# Nanobody variants against signal peptidase I from Actinomycetes

The target is signal peptidase I from Actinomycetes: MSGNIYVGNAGKDAPLDSGWLLGHFKAADDPRHTDAVEVKWGIHPQGDERLEWVRGDERTALLVLVSGRFRMEFPERSVLLEKQGDYVVWGPGVDHSWFAEEESVLVTVRWPSVSGYAVARE

The starting nanobody, numbered sequentially along the chain: QVQLVESGGGLVQAGGSLRLSCAASGYVSIILRIGWYRQAPGKERELVAGIITERDTPYYADSVKGRFTISRDNAKNTVYLQMNSLKPEDTAVYYCAAKDKIDASIIYWGQGTQVTVSS

Predicted complex (target, then binder):
């Protein structure tokens, strides 16, 4: 079962699983299950934002603009992604947020993908 | 560094109109974007409309598109929200908010103004 080829479309698949295409949160027998990395296809309407910052995240992340105009926000700087393929990488512990200046589509890759990172916030 | 004061809230019948104002003072040149959020009892605060100041670009939540218009008077450092065709579901406390361009973790909030739409 593991090692089977999965063929899909991110626009169709991602809405079914809150944006997620790959990671530890897939069923154990799903070809898309892995602890190595998690991948999200993010669809953001214009004006979409994260009001509450991500703090203390110990993962490394890559965020790539597929389409739109998307601003990554960091305490010391702001990074505007405005051309297809524009990307940003940040390491462990870098606090961040974001804002979609236009309707935007992004690929986010974070590692590692381990169950401890998915602990529900209370 | 930035202070925001809302005005113009009140009680209005469904189908009516209201205009909210948000006067900004202090270091207004540090505002990256400014706009309106609302919060109804028992619900999370949600975007209504905003303006990206560098481009003077308005943006709107889907629920208010075509009914609400945001505008800015730079001479008065004031942002306006014209709310037309009001519905009972628009009832909420409306907050003006501004995002700091120098320290993006900082959001300046107004105290809020109540809008009540009666059926």
């Amino acid at each position: 079962m593991s090692g089977n080829i999965y063929v899909g479309n991110a626009g169709k698949d991602a809405p079914l699983d809150s944006g997620w295409l790959l990671g530890h949160f897939k069923a154990a027998d799903d070809p898309r299950h892995t602890d190595a990395v998690e991948v999200k296809w993010g669809i953001h309407p214009q004006g979409d934002e994260r009001l509450e910052w991500v703090r203390g995240d110990e993962r490394t992340a890559l965020l790539v603009l597929v389409s739109g105009r998307f601003r990554m926000e960091f305490p010391e700087r702001s990074v505007l992604l405005e051309k297809q393929g524009d990307y940003v990488v940040w390491g462990p512990g870098v606090d961040h947020s974001w804002f979609a200046e236009e309707e935007s589509v992004l690929v986010t890759v974070r590692w590692p993908s381990v169950s401890g990172y998915a602990v529900a916030r209370e | 560094q930035v202070q925001l004061v809302e005005s113009g809230g009140g009680l209005v019948q469904a189908g009516g109109s209201l205009r909210l104002s948000c006067a900004a003072s202090g270091y207004v040149s540090i505002i990256l974007r400014i706009g309106w959020y609302r919060q109804a009892p028992g619900k999370e605060r949600e975007l209504v409309a905003g303006i990206i100041t560098e481009r003077d670009t308005p943006y709107y939540a889907d629920s208010v598109k075509g009914r609400f218009t945001i505008s800015r008077d730079n001479a008065k450092n004031t942002v306006y929200l014209q709310m037309n065709s009001l519905k009972p579901e628009d009832t909420a406390v409306y907050y003006c908010a501004a995002k700091d361009k120098i320290d993006a973790s900082i959001i300046y909030w107004g105290q809020g103004t109540q809008v009540t739409v009666s059926s």

All structures and outcomes here come from computation rather than measurement, so real binding may differ.

## 1. A104->L

The binder's A104, in CDR3, rests against the target's W53 and E73. Under A104->L, predicted binding is better, and this variant becomes the running best.

Leucine keeps both contacts and reaches the target's R77 and S78, while its backbone hydrogen-bonds to that of P75. The longer side chain probably covers surface that alanine leaves open.

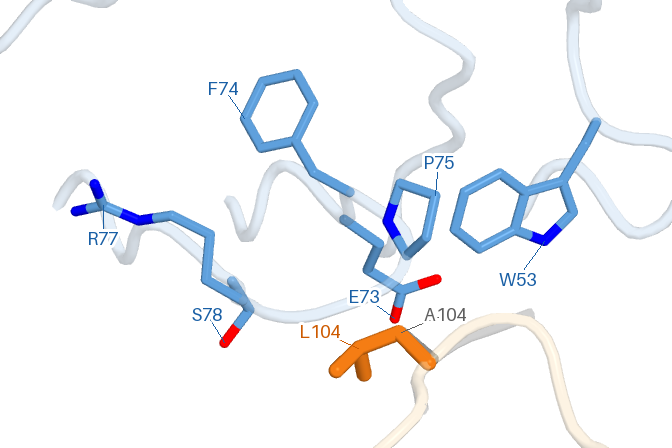
A104->L, with the old side chain in gray, the new one in orange, and target residues including W53, E73, P75, R77 and S78 in blue. Throughout, dashed lines are the polar contacts of just the one model drawn; some don't hold up in repeat predictions, and the text doesn't count them.

## 2. L32->I, R55->F, I102->V, L104->V

The binder's L32 lies against target R71, and its R55 pairs with target E101 and E102 despite sitting beside the like-charged R69. In CDR3, I102 grazes the target's P75 and E76, and L104 holds its new site. After these swaps, the binder shows a large predicted loss in affinity relative to the running best.

No reliable binding arrangement emerges. Losing the arginine's charge or the leucine's reach could each hurt, but their effects cannot be separated.

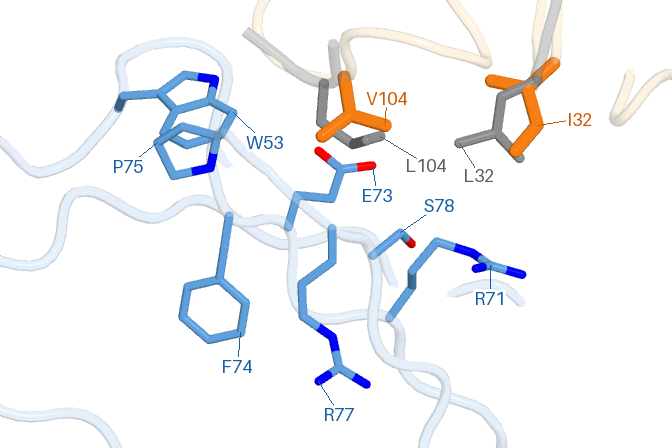
L104->V and L32->I, with target residues including W53, R71, E73 and P75.

## 3. R33->V

The binder's R33, in CDR1, forms salt bridges with the target's E49 and E73 and leans on F99. What R33->V does, basically, is cut predicted binding sharply.

The complex no longer settles into a credible structure. Valine is short and uncharged, so it presumably cannot serve the glutamates as arginine does.

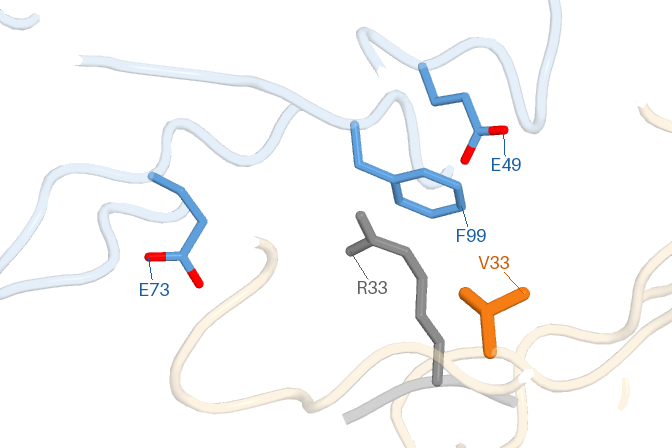
R33->V, with the target's E49, E73 and F99.

## 4. Y59->F

In CDR2, the binder's Y59 lies across the target's Q46, G47 and F99. For Y59->F, the predicted binding verdict is unfavorable, so tyrosine stays.

Phenylalanine touches the same residues, so the contacts do not explain the drop. The hydroxyl may suit this partly polar surface, although no hydrogen bond is assigned to it.

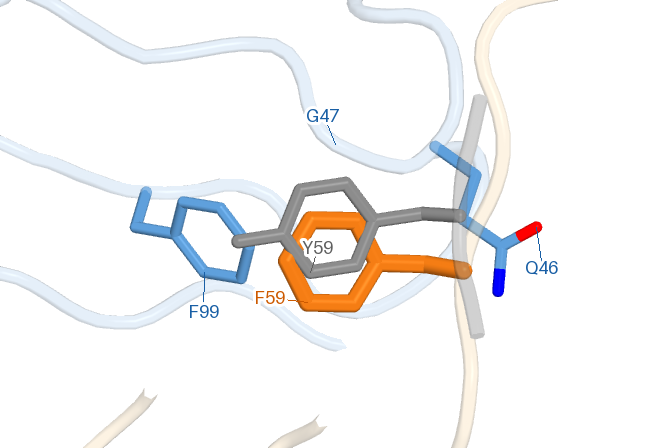
Y59->F, with the target's Q46, G47 and F99.

## 5. L32->F, I102->L, D103->A, L104->T

The binder's L32 touches target R71, I102 and D103 skim target P75, and L104 sits among target W53, E73, R77 and S78. Under these swaps, binding is expected to be much worse.

The binder's F32 still meets R71, but L102 and A103 make no lasting contact. T104 only brushes the leucine's site, and the backbone hydrogen bond is gone. That loosening is a plausible cause, though the threonine is not tested alone.

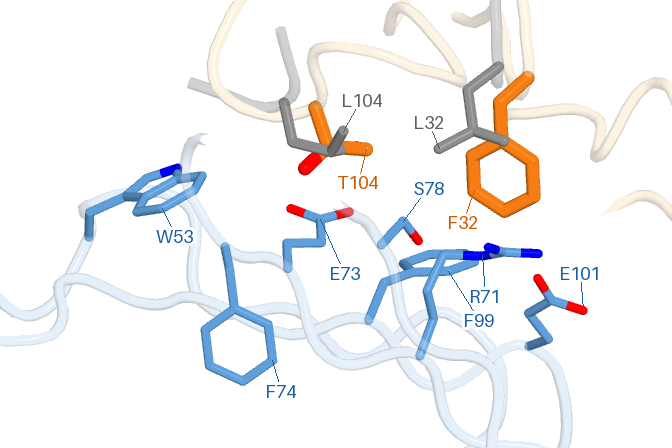
L104->T and L32->F, with target residues including W53, R71, E73 and S78.

## 6. S105->Y

The binder's S105, in CDR3, touches only the target's W53. After S105->Y, the binder shows a predicted gain in affinity, and the tyrosine joins L104 in the running best.

Y105 keeps W53, extends over the target's R55, P75 and D95, and hydrogen-bonds to D95. Tyrosine seems well matched here, offering a broad ring to the tryptophan and proline and a hydroxyl to the aspartate.

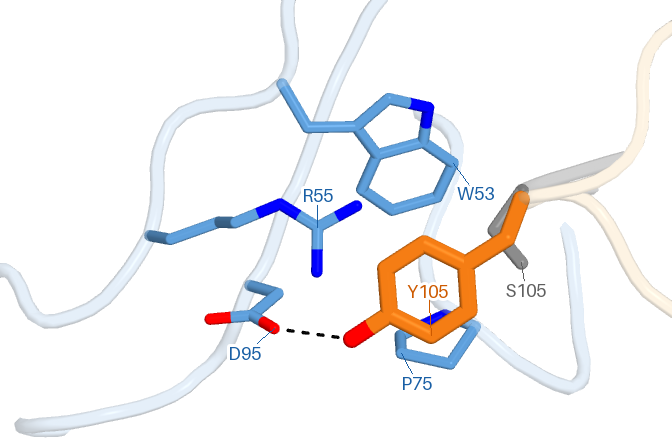
S105->Y, with the target's W53, R55, P75 and D95.

## 7. R33->F, R55->K, Y59->W, K99->F

The binder's R33, R55 and K99 supply salt bridges: R33 to target E49 and E73, R55 to E101 and E102, and K99 to E73. Its Y59 covers target Q46, G47 and F99. What this combination does, basically, is greatly reduce computed binding.

The nanobody cannot be placed with confidence. Taking the positive charges from positions 33 and 99 probably strands the target's E49 and E73, but the other swaps may also contribute.

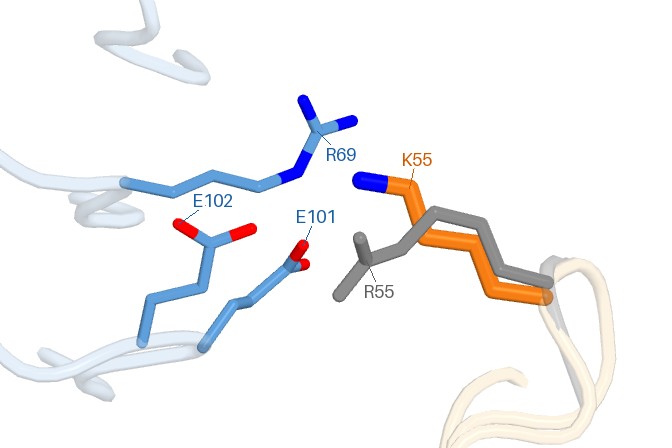
R55->K, with the variant overlaid on the earlier design's pose, beside the target's R69, E101 and E102.

## 8. L104->I

In the running best, the binder's L104 nestles against target W53, E73 and R77 and makes the backbone hydrogen bond to P75. Looking at L104->I, the predicted verdict is strongly unfavorable.

No dependable pose remains. Since the two residues are isomers, shape is the likely issue: isoleucine branches at the beta carbon, which could crowd the backbone where it meets P75. Valine and threonine branch there too and also appear in much poorer variants, whereas alanine is tolerated.

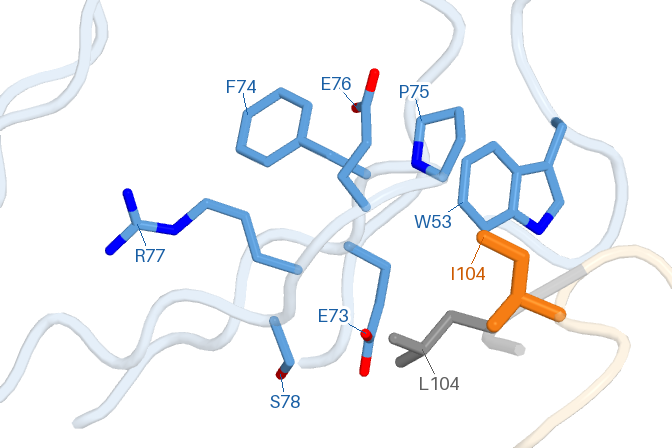
L104->I, with target residues including W53, E73, P75 and R77.

## 9. L32->I, R33->K, Y59->K, K99->R

The binder's L32 meets target R71, R33 and K99 serve the E49 and E73 patch, and Y59 lies on target Q46, G47 and F99. Under these swaps, modelled binding is worse.

The nanobody docks differently. Its K33 and R99 now pair with target D48, K59 pairs with E49, and I32 rests on L51. The positive side chains find acidic partners, but keeping charge is apparently not enough to preserve the original fit.

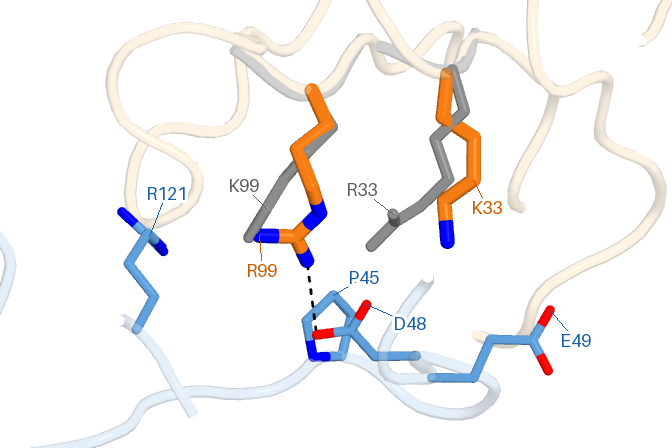
R33->K and K99->R, with the old binder overlaid on the new pose, near target residues including D48 and E49.

## 10. I52->Y, T57->G, D103->G, Y105->P

In CDR2, the binder's I52 presses on target F99 and E101, and T57 skims Q46. D103 grazes target P75, while Y105 spans the site from W53 to D95. After these swaps, predicted affinity falls far below that of the running best.

The pose shifts. Y52 sits against target R71, E73 and S78, hydrogen-bonding to E73, while G57 and G103 just brush target R71 and R55, respectively. P105 has no stable contact. Losing the tyrosine at 105 likely matters, though a bulkier residue at 52 could also force the move.

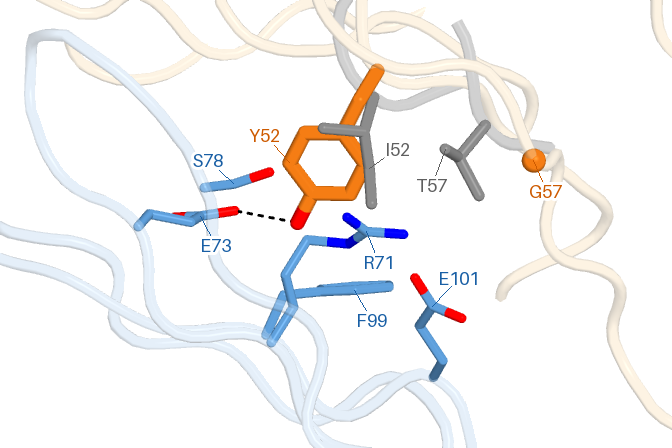
I52->Y and T57->G, with the old binder overlaid on the new pose, near the target's R71, E73, S78, F99 and E101.

## 11. R33->D

The binder's R33 bridges target E49 and E73 beside F99. What R33->D does, basically, is weaken predicted binding severely.

No convincing complex forms. Aspartate would bring a negative charge toward the glutamates, but neutral valine also fares very badly, so the missing long, positive side chain is probably explanation enough.

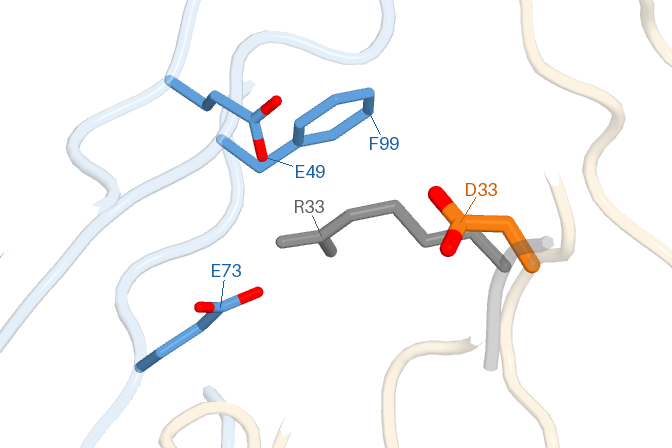
R33->D, with the variant overlaid on the earlier design's pose, beside the target's E49, E73 and F99.

## 12. L32->V, Y59->R, K99->G, I107->Q

The binder's L32 contacts target R71, Y59 covers Q46, G47 and F99, K99 pairs with E73, and I107 lightly touches L51. Looking at this set, the computed binding verdict is heavily unfavorable.

The binder's position becomes uncertain. The swaps remove an aromatic contact and a salt bridge, and glycine may loosen CDR3, but no single cause can be picked out.

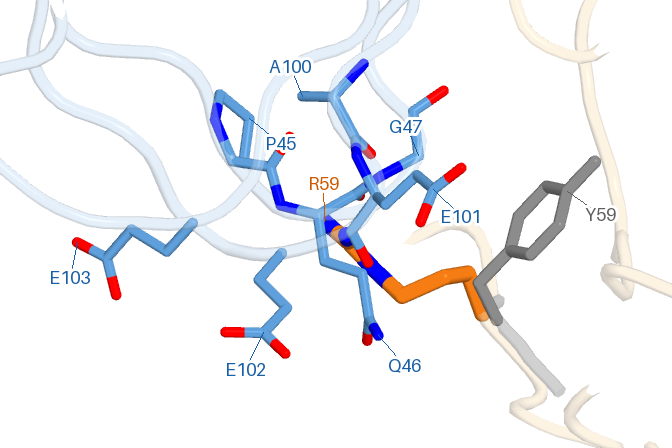
Y59->R, with the variant overlaid on the earlier design's pose, near target residues including Q46, G47 and E101.

## 13. T53->I, R55->L, I102->E, Y105->S

The binder's T53 has no consistent target contact, and its R55 pairs with target E101 and E102. I102 skims target P75 and E76, and Y105 reaches from W53 to D95. Under these swaps, predicted binding is far worse.

The binder's I53 stays clear of the target and its E102 grazes the same residues as before. L55 merely brushes target E101, S105 retains only W53, and L32 loses R71. Undoing the tyrosine probably accounts for part of the drop, and the lost salt bridges may add to it.

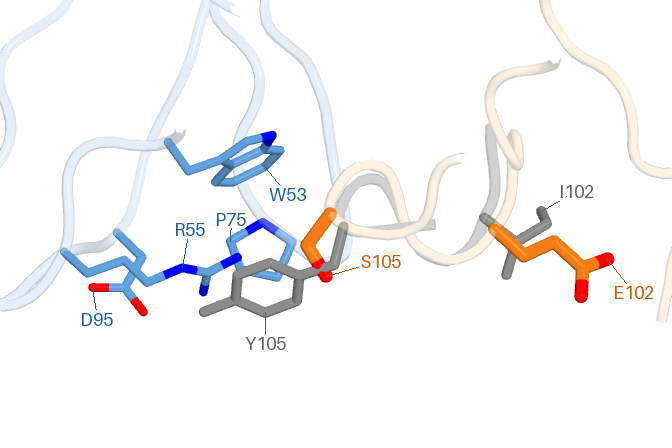
Y105->S and I102->E, with the target's W53, R55, P75 and D95.

## 14. I107->M

The binder's I107, in CDR3, makes only glancing contact with target L51. After I107->M, predicted affinity is about level with the running best, which keeps its isoleucine.

Methionine brushes the target's E49 and L51 without settling against either. This peripheral position seems to accept either hydrophobic side chain.

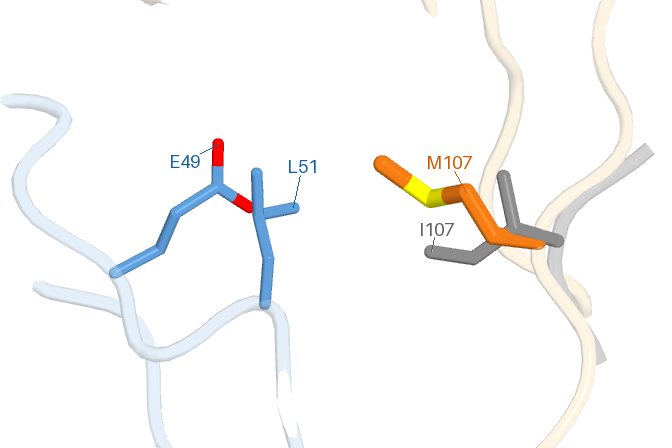
I107->M, with the target's E49 and L51.

## 15. I30->S, L32->A, I52->M, T57->V

In CDR1, the binder's I30 makes no lasting contact and L32 lies on target R71. In CDR2, I52 meets target F99 and E101, and T57 grazes Q46. What these swaps do, basically, is boost predicted binding, and all are carried forward.

S30 and A32 have no steady target partner, while M52 and V57 keep their predecessors' contacts. Elsewhere, the binder's I107 and framework W109 now pack against target L51. Its R33 and K99 lose their salt bridges to E73, and its R55 no longer presses on target R69. A small reseating toward L51 may explain the gain, but no one swap can take the credit.

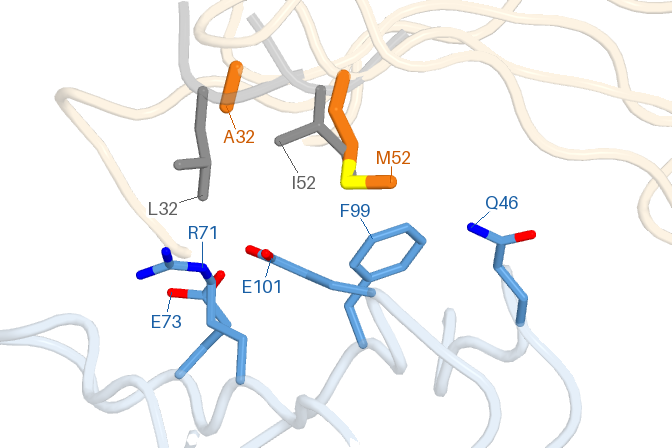
I52->M and L32->A, with the target's Q46, R71, E73, F99 and E101.

## The best design

Variant 15 is the best overall, carrying I30->S, L32->A, I52->M, T57->V, A104->L and S105->Y. It is predicted to bind far better than the start, with a confidently modelled interface.

Its sequence: QVQLVESGGGLVQAGGSLRLSCAASGYVSSIARIGWYRQAPGKERELVAGIMTERDVPYYADSVKGRFTISRDNAKNTVYLQMNSLKPEDTAVYYCAAKDKIDLYIIYWGQGTQVTVSS

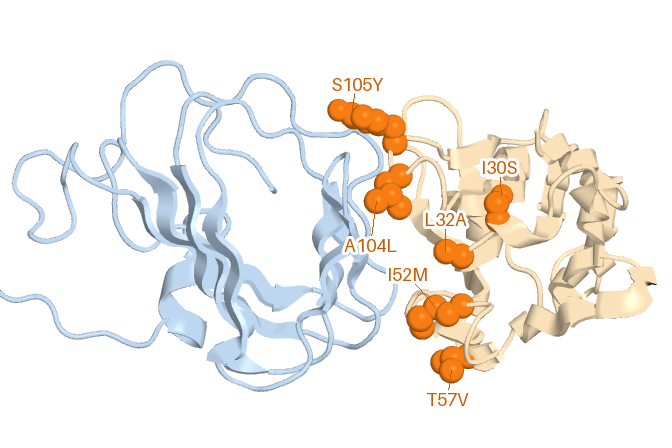
The whole final complex, with the target in pale blue, the binder in pale orange and the side chains that differ from the start as orange spheres.

## What this target wants

The predictions favor leucine at binder position 104, against target W53, R77 and S78, and tyrosine at 105, covering W53 and P75 and hydrogen-bonding to D95. They also favor arginine at 33, paired with target E49, and tyrosine over phenylalanine at 59, across Q46, G47 and F99.

Around that core, the best design places methionine at 52 on target F99 and E101, and arginine at 55 in a salt bridge with E101, though neither is tested alone. The binder's framework contributes too: Y37 hydrogen-bonds to target E49, L47 rests on G47, and Y37 and W109 join I107 around L51. Contact with target R71 and the salt bridges to E73 appear dispensable.

The predictions argue against short neutral or acidic residues at 33, beta-branched residues at 104, and giving up the tyrosine at 105.